Side-chain changes in an antibody Fv against an Asgard group lipoate--protein ligase

The binder covered an exposed strand edge on this Asgard group lipoate--protein ligase, along with neighboring loops and the start of an acidic helix. All structures and binding outcomes here come from scoring predicted complexes, not from measurement.

Target, possibly one domain of the protein: MKTARVRTKKGVIEVELLLSEGKIEQISLTGDFFVYPEDSLEQFENSLIGVPINKEALSEVIAAFYSKQQFLTPGITVEDWVTVIFQAANS

Starting Fv: VH: QVQLQESGPGLVKPSETLSVTCTVSGGSIDDEAYLWGWIRQPPGKGLEWIGSIVPEESAVYNPSLKSRVTISVDTSKNQFSLKLSSVTAADTAVYYCARDANGYKWSFRSPQTKNENHWGQGTLVTVSS VL: DIQMTQSPSTLSASVGDSVTITCRASQSIKSNLAWYQQKPGKAPKLLIYKASNLASGVPSRFSGSGSGTEFTLTISSLQPDDFATYYCQQYFGFPRTFGQGTKLEIK

Backbone model:
């Protein structure tokens, strides 16, 4: 499992990442932040399974999740998630 | 201790826009990870959540009202406001503002639930010609 | 949308009685359920959050239980001040939704 941690405007996000053939096989998102509503984080993690590690693919999937779901993460941006995932993949 | 106070016109004509402002005191609207929301209650009826906003970021709205509702924040005045367009008599209600802190905080060691909810007194808005 | 159904709609009881109000969710909301008390002309007041946690300043005669889809609010040793309407509210998801309310009438 690869890991990375990024400071955000209001806290910290951390990822644990397992890759298979350059794609996300397992992902766990943790840190010190709020999520509204509670079940959205698990759904967000699930939406990332199978996504290849490149910034455009990650940004597209993550932005789509925010636009399609009522998903609020105060102080955390799409770029914050892309950064922490990309850093973990290259650790 | 945070306090919330609603203000706005008590009477709105049909087809016009209803506008209510919530003034927050005893705390800053943008210092924490709170949601700031609006709830309404038609006279003698139950409670309906309208929507909530994260200052300077985004809002979520009740799908039943989403096409007509906008919530905005003025951090310089420590206020947030509700606008509901194209009103009818069905929009007559007491309008409450509230701090919605029933969020879930993830921690590296132990997730914790916070409850720092507070409601304003409410203000009646009547839609009538 | 997660629908919240309260029962009963109206409940009559005497000072000193114990009463139970039930709230059912249309899908699991885990423990993300609040109970509110509302007196005429007043804003709702939080009693219970996370299904069973007593809010600050709320008398211990109020208690909550349940998880998943079924929840109860119990008020033991009713006082005259407990005459009010009670609402459950889920905060597991958006939209936030409330039960229809239970009016507790003191005989």
């Amino acid at each position: 499992m690869k890991t990375a941690r990024v400071r955000t405007k209001k806290g910290v996000i951390e990822v644990e990442l397992l890759l298979s053939e350059g794609k996300i096989e397992q992902i766990s998102l943790t840190g010190d932040f709020f999520v509204y509503p509670e079940d959205s984080l698990e759904q967000f993690e699930n939406s990332l399974i199978g996504v290849p590690i490149n910034k455009e693919a990650l940004s597209e999937v993550i932005a789509a999740f925010y636009s399609k779901q009522q998903f609020l993460t105060p102080g955390i941006t799409v770029e914050d998630w892309v950064t922490v995932i990309f850093q973990a993949a290259n650790s | 201790q945070v306090q919330l106070q609603e203000s706005g016109p008590g009477l709105v004509k049909p087809s016009e826009t209803l506008s209510v402002t919530c003034t927050v005191s005893g705390g800053s609207i943008d210092d924490e990870a709170y949601l700031w929301g609006w709830i309404r209650q038609p006279p003698g009826k139950g409670l309906e959540w309208i929507g909530s906003i994260v200052p300077e970021e985004s809002a979520v709205y009740n799908p039943s009202l989403k096409s007509r509702v906008t919530i905005s924040v003025d951090t310089s005045k420590n206020q947030f406001s509700l606008k509901l367009s194209s009103v009818t008599a069905a929009d007559t209600a007491v309008y409450y503002c509230a701090r919605d802190a029933n969020g879930y905080k993830w921690s590296f060691r132990s997730p914790q639930t916070k409850n720092e909810n507070h409601w304003g007194q409410g203000t009646l808005v009547t839609v009538s010609s | 949308d997660i629908q919240m159904t309260q029962s009963p709609s109206t409940l009559s009881a005497s000072v000193g009685d114990s009463v139970t109000i039930t709230c059912r969710a249309s899908q699991s909301i885990k423990s993300n359920l609040a109970w509110y008390q509302q007196k005429p002309g007043k804003a709702p007041k939080l009693l219970i959050y996370k299904a069973s946690n007593l809010a600050s300043g709320v008398p211990s005669r109020f208690s909550g239980s349940g998880s998943g889809t079924e929840f109860t609010l119990t008020i033991s040793s009713l006082q005259p001040d407990d005459f009010a309407t009670y609402y459950c509210q889920q905060y597991f998801g958006f939209p936030r939704t409330f039960g229809q309310g239970t009016k507790l009438e003191i005989k």

Binder residues are marked HC (heavy chain) or LC (light chain), and unmarked residues are the target's. Numbering is sequential along each chain, not by an antibody scheme.

At the start, CDR-H3 made backbone hydrogen bonds with Gly31, Phe33 and Val35. CDR-H1, CDR-H2 and CDR-L3 shared the patch formed by Tyr36, Leu72 and Pro74, and the light chain also met Glu38 and Asp39. Each variant was compared with the working design, the best one up to that point.

1. HC Asp31Ala + HC Leu35Ala + HC Tyr104Asn had a negative predicted effect. HC Asn104 kept the backbone bond to Val35 and added a hydrogen bond to the Glu38 backbone. However, the short HC Ala35 no longer reached Leu72, and LC Lys50 lost its salt bridge to Glu38. Poorer hydrophobic coverage may have contributed. The starting Fv remained the working design.

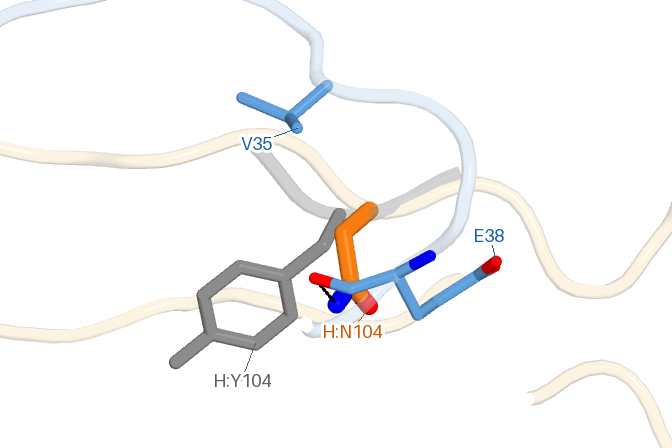
HC Tyr104Asn beside Val35 and Glu38, with the old side chain gray, the new one orange and target residues blue. Throughout, dashed lines are the polar contacts of just the one model drawn; a bond that most other predictions lack is treated as absent in the text.

2. HC Tyr104Leu + HC Asn115Phe + LC Lys30Arg left predicted binding about the same and was not kept. HC Leu104 reproduced the tyrosine's contacts with Val35 and Glu38, suggesting that the ring was dispensable. LC Arg30 gained salt bridges to Asp39 and Glu42 without a net benefit, while HC Phe115 found no stable partner.

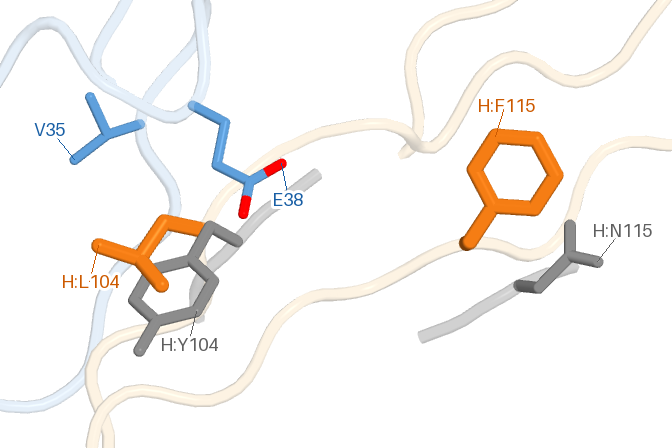
HC Tyr104Leu and HC Asn115Phe, shown with Val35 and Glu38.

3. HC Asp31Glu + HC Ser107Tyr + LC Lys30Ile was neutral in the calculation and was set aside. The pose shifted: HC Tyr107 bonded to the Phe33 backbone, whereas the serine had paired with Gly31, and lay against Phe33, Val35 and Leu41. LC Ile30 met Asp39, but HC Tyr104 lost Val35 and Glu38. The loop apparently traded one arrangement for a comparable one.

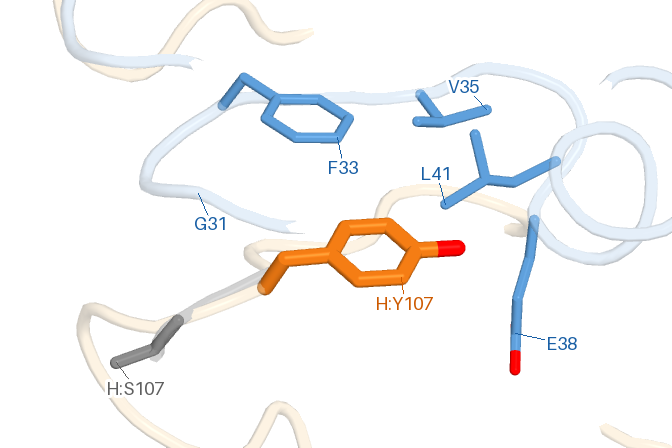
HC Ser107Tyr with Gly31, Phe33, Val35, Glu38 and Leu41.

4. HC Asp30Ile + HC Val54Ile + HC Phe108Ser was expected to hurt and was dropped. The phenylalanine in CDR-H3 had covered Arg5, Val12, Glu14 and Gly31, and serine held none of them. HC Ile30 lost the backbone bond to Lys10, although HC Ile54 added contact with Leu72. Removing the broad aromatic surface was the likeliest cost.

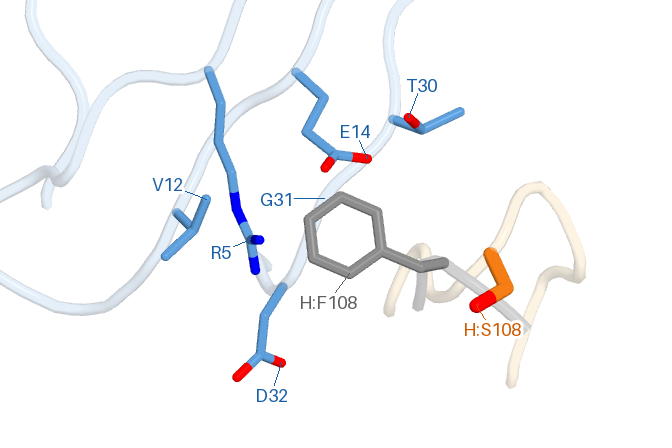
HC Phe108Ser with Arg5, Val12, Glu14 and Gly31.

5. HC Tyr61Ala + HC Tyr104Leu gave no clear predicted gain or loss, so the working design stood. HC position 61 only grazed Gln70 with either side chain. HC Leu104 sat more loosely this time, brushing Phe34 and Glu38 without the Val35 bond. Neither tyrosine looked essential.

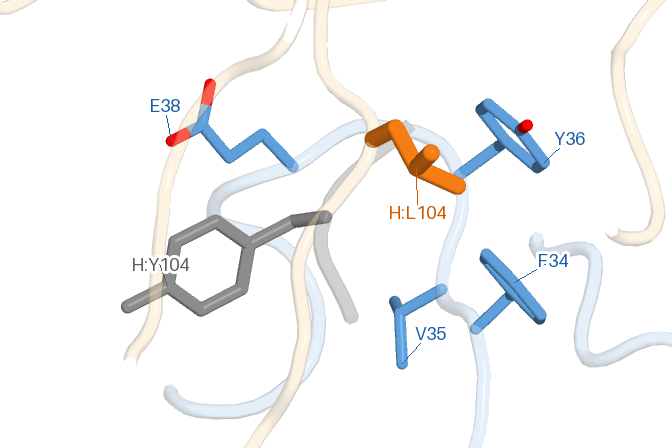
HC Tyr104Leu near Phe34, Val35, Tyr36 and Glu38.

6. HC Gly103Pro + LC Phe92Asn made little predicted difference and was not retained. HC Pro103 stayed at the fringe of Tyr36, much as glycine had. LC Asn92 gave up the ring's contact with Asp39, which suggests that this CDR-L3 packing was worth little.

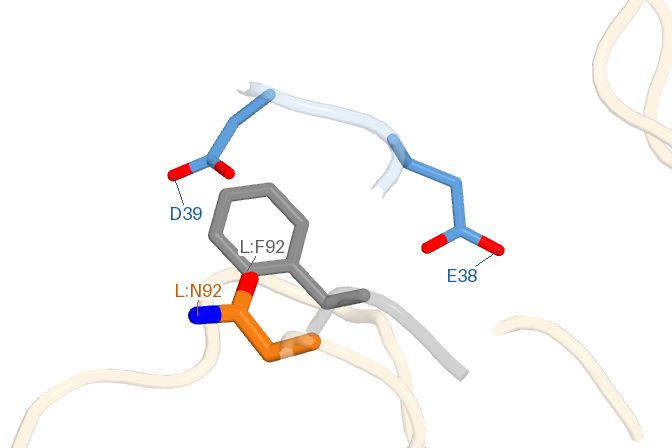
LC Phe92Asn beside Glu38 and Asp39.

7. HC Leu35Lys + HC Gly103Ile brought a large predicted loss and was discarded. The complex could not be modelled confidently, so the new contacts are unknown. The leucine in CDR-H1 had rested against Tyr36 and Leu72, where a lysine would plausibly pay to bury its charge.

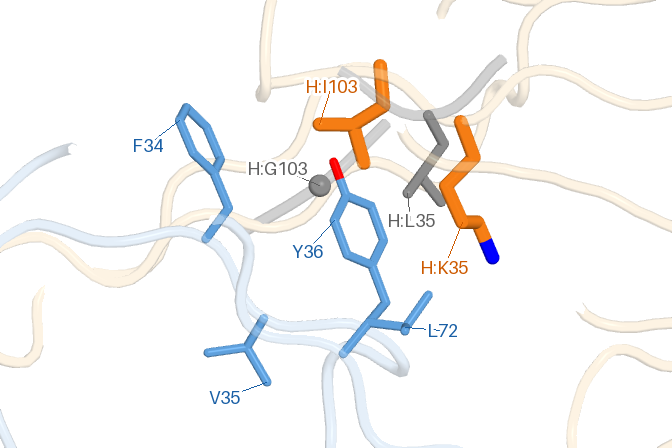
HC Leu35Lys and HC Gly103Ile with Phe34, Val35, Tyr36 and Leu72.

8. HC Asp31Val + HC Gly103Ile + LC Asn32Ala came out level in the calculation and was not adopted. HC Ile103 found room against Phe34, pointing to the lysine as the more likely problem in variant 7. LC Ala32 lost the hydrogen bond to Glu38, perhaps offset by LC Tyr91 contacting that residue and LC Lys30 pairing with Glu42.

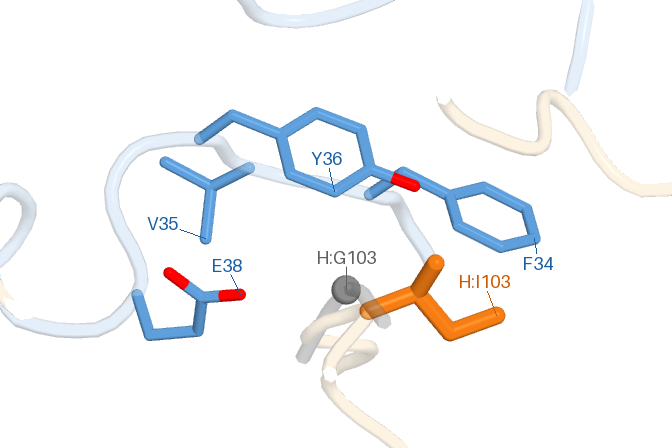
HC Gly103Ile near Phe34, Val35, Tyr36 and Glu38.

9. With HC Val54Ser + HC Tyr104His + LC Phe92Asp, predicted binding was weaker, and the changes were dropped. HC His104 added a hydrogen bond to Glu38, but HC Ser54 and HC Ala33 both lost their packing against Pro74. LC Asp92 also put a negative charge near Glu38 and Asp39. Either lost packing or repulsion could explain the result.

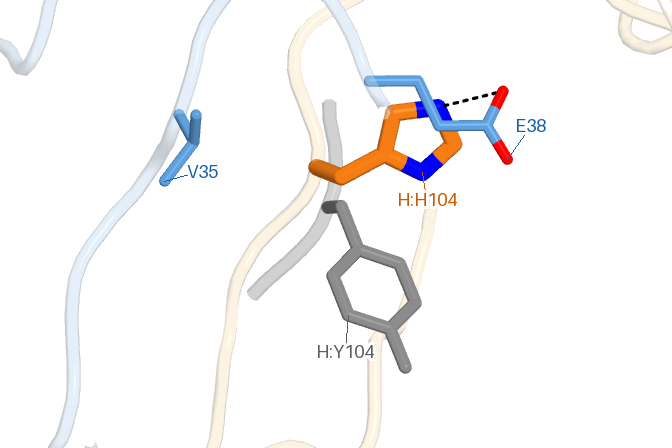
HC Tyr104His beside Val35 and Glu38.

10. HC Leu35Trp + HC Ser58Leu was strongly disfavored by the calculation and was rejected. No reliable pose emerged. HC Ser58 had only skimmed Leu72, whereas HC Leu35 had been seated against it and Tyr36, so crowding by the bulky indole is a reasonable guess.

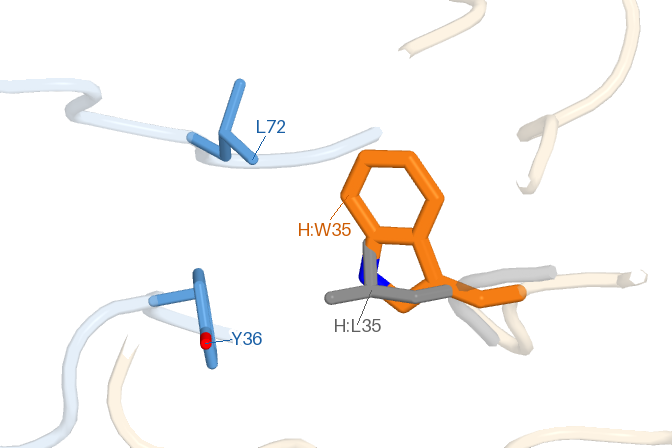
HC Leu35Trp with Tyr36 and Leu72.

11. HC Leu35Trp + HC Glu57Asp + HC Lys105Phe had a sharply negative predicted effect and was also rejected. Again the binder could not be placed with confidence. Besides repeating the tryptophan, this variant shortened a residue that had touched Pro74 and Gly75 and removed the lysine paired with the target's Asp32. Those costs could not be separated.

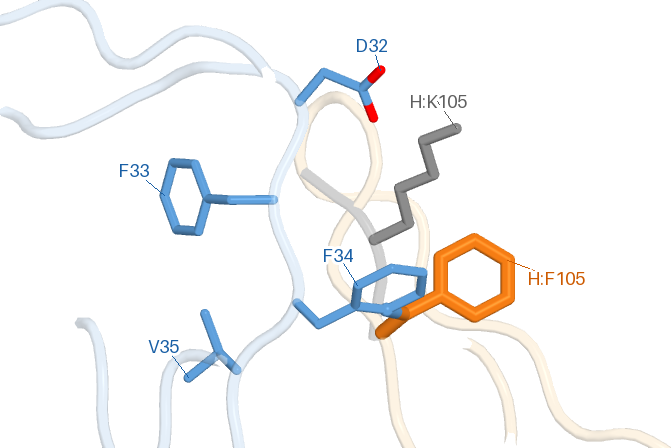
HC Lys105Phe with the target's Asp32, Phe33, Phe34 and Val35.

12. HC Glu32Asp + HC Pro55Gly + HC Trp106Val was favored by the calculation and became the working design. The glutamate had offered only a backbone bond to Lys10. HC Asp32 formed a salt bridge with it, lay against Phe34 and Pro74, and made a backbone bond to Tyr36, as did HC Tyr34. HC Val106, a good strand former, kept Phe33 and Leu41 while exchanging Val35 for Thr30. HC Gly55 hardly touched Lys10. Closer seating of CDR-H1 may have outweighed the lost salt bridge between HC Glu56 and Lys9.

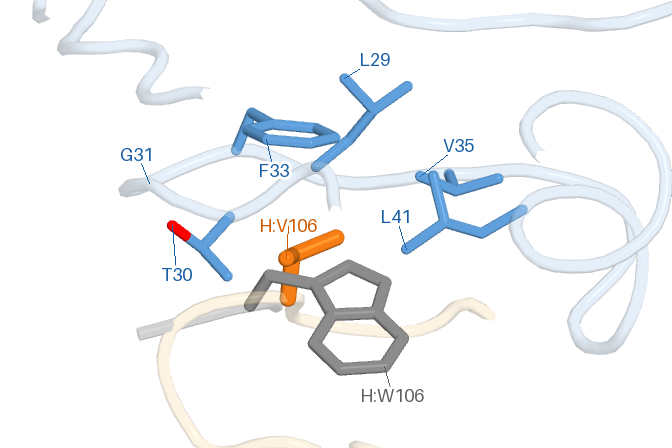
HC Trp106Val with Thr30, Phe33, Val35 and Leu41.

13. HC Tyr104Leu + HC Thr113Ser produced a predicted gain, and both changes were carried forward. HC Leu104 kept Val35 and Glu38 and now reached Leu41. HC Ser113 hydrogen-bonded to Glu38, which threonine had merely brushed. Since the leucine had appeared in neutral variants 2 and 5, the benefit may have depended on the serine or on the changes from variant 12.

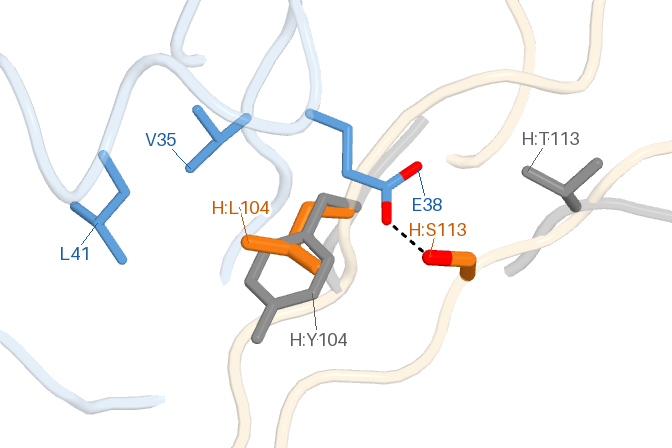
HC Tyr104Leu and HC Thr113Ser with Val35, Glu38 and Leu41.

14. HC Leu35Met + HC Gly55Ser weakened predicted binding and was not kept. HC Met35 held Tyr36 and regained Leu72, and HC Ser55 hydrogen-bonded to Lys10. Elsewhere, LC Lys30 lost a salt bridge to Asp39. The contacts at the changed positions did not explain the outcome.

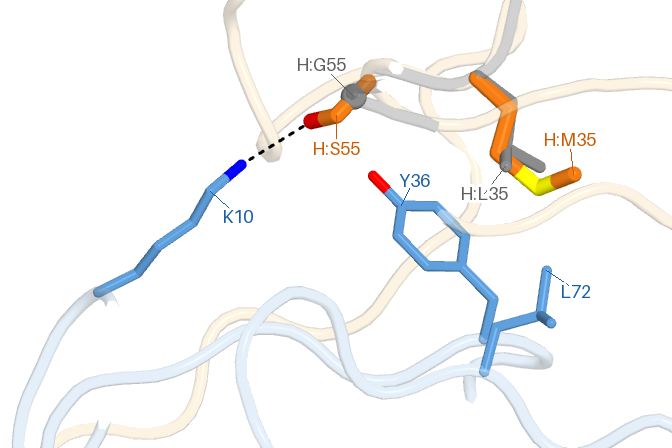
HC Leu35Met and HC Gly55Ser with Lys10, Tyr36 and Leu72.

15. HC Val54His + HC Ser113Lys + LC Lys30Asn was expected to hurt, leaving the working design unchanged. HC His54 kept Pro74 but lost the valine's contact with Leu72. HC Lys113 failed to replace the serine's bond to Glu38, despite its complementary charge. LC Asn30 reduced the Asp39 salt bridge to a hydrogen bond. Each could have contributed.

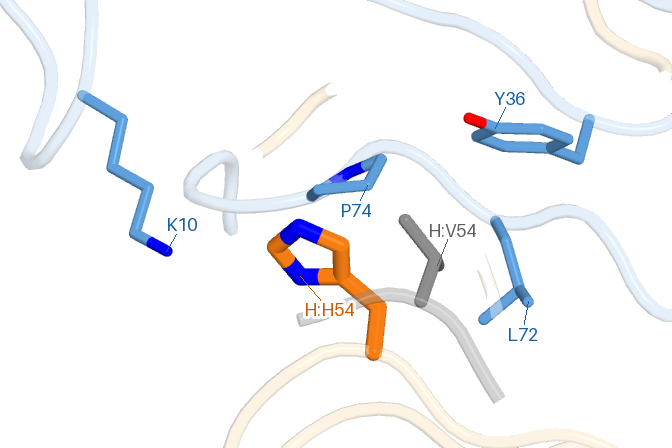
HC Val54His near Lys10, Tyr36, Leu72 and Pro74.

16. For HC Ser58Asp + HC Lys114Ile + HC Glu116Asp, the predicted effect was negligible, and none was retained. HC Asp58 stayed peripheral to Leu72 and Pro74, and HC Asp116 made no lasting contact. New packing of HC Ile114 against Phe34 may have been offset by HC Val106 losing Leu41 and HC Asp30 losing Lys10.

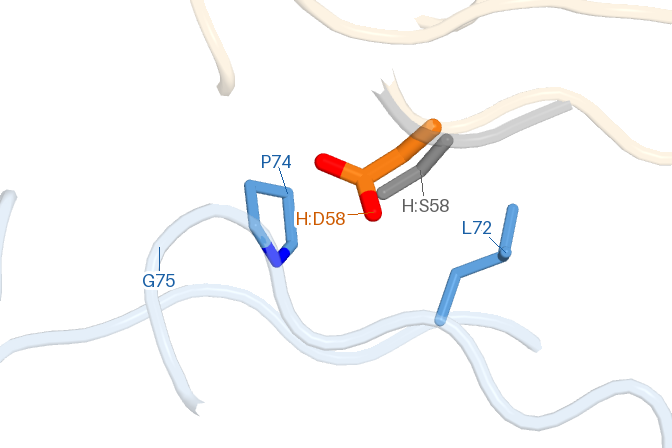
HC Ser58Asp near Leu72, Pro74 and Gly75.

17. HC Leu35Tyr + HC Tyr61Phe + LC Phe94Met made predicted binding much weaker and was discarded. HC Tyr35 still touched Tyr36, but LC Met94 lost the phenylalanine's contact with that ring, and HC Ala33 lost its backbone bond there. HC Leu104 moved from Glu38 and Leu41 to Tyr36. HC Phe61 remained marginal, so disturbed packing around Tyr36 seems the best explanation.

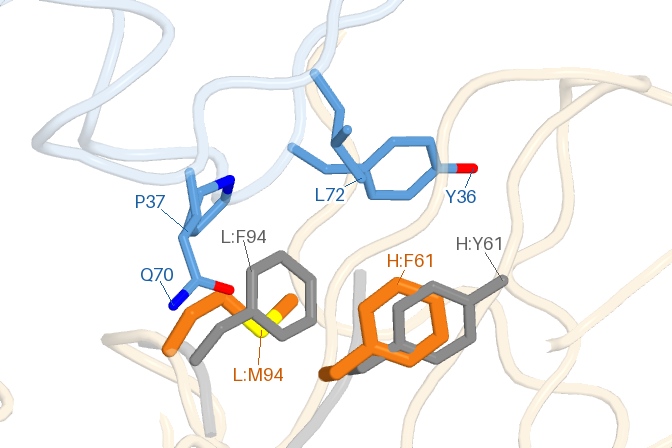
LC Phe94Met and HC Tyr61Phe with Tyr36, Pro37, Gln70 and Leu72.

18. HC Pro111Arg + HC Gln112Thr + LC Gly93Ala yielded a large predicted gain and was adopted. The proline in CDR-H3 had made no stable contact. HC Arg111 formed a salt bridge with Glu45, hydrogen-bonded to the Leu29 backbone and lay along Leu41, using both its charged tip and its aliphatic stem. HC Phe108 also picked up Val12 and Gly31. HC Thr112 had no steady partner and LC Ala93 only brushed Pro37, making arginine the probable, though not isolated, cause.

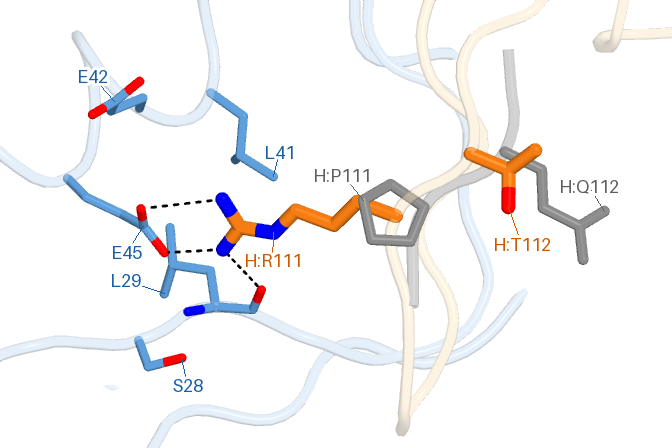
HC Pro111Arg and HC Gln112Thr with Leu29, Leu41, Glu42 and Glu45.

The best design overall combined the changes from variants 12, 13 and 18. Its interface was modelled confidently, and its predicted binding was much stronger than that of the starting Fv.

Final Fv: VH: QVQLQESGPGLVKPSETLSVTCTVSGGSIDDDAYLWGWIRQPPGKGLEWIGSIVGEESAVYNPSLKSRVTISVDTSKNQFSLKLSSVTAADTAVYYCARDANGLKVSFRSRTSKNENHWGQGTLVTVSS VL: DIQMTQSPSTLSASVGDSVTITCRASQSIKSNLAWYQQKPGKAPKLLIYKASNLASGVPSRFSGSGSGTEFTLTISSLQPDDFATYYCQQYFAFPRTFGQGTKLEIK

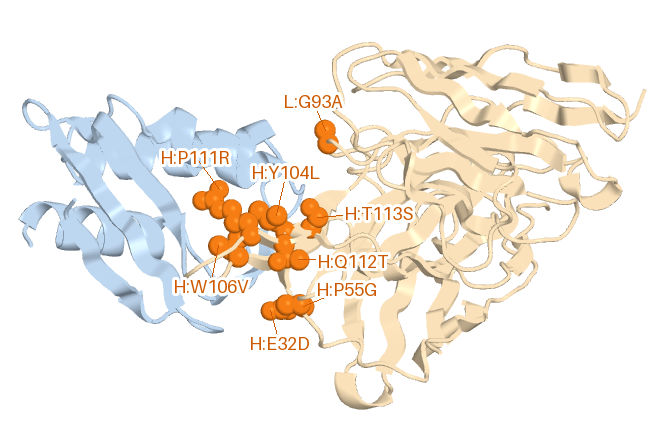
The final complex, with the target pale blue, the binder pale orange and side chains that differ from the start as orange spheres.

Because changes came in groups, the preferences at single positions are inferences. The predictions favor a CDR-H3 that pairs with the backbone at Gly31, Phe33 and Val35, with aliphatic HC Leu104 and HC Val106 against Leu41 and aromatic HC Phe108 over Arg5, Val12 and Glu14. They favor polar partners that actually reach the target's charges: HC Asp32 for Lys10, HC Lys105 for the target's Asp32, HC Arg111 for Glu45, and HC Ser113 with LC Lys50 for Glu38.

Around Tyr36, Leu72 and Pro74, they favor keeping the hydrophobic set of HC Leu35, HC Val54 and LC Phe94. Every variant that replaced any of these was a predicted loss, and the largest losses all had lysine or an aromatic residue at HC position 35. The calculations also argue against shrinking HC Phe108 or placing an acid beside Glu38 and Asp39, and an extra hydrogen bond or salt bridge did not by itself assure stronger predicted binding.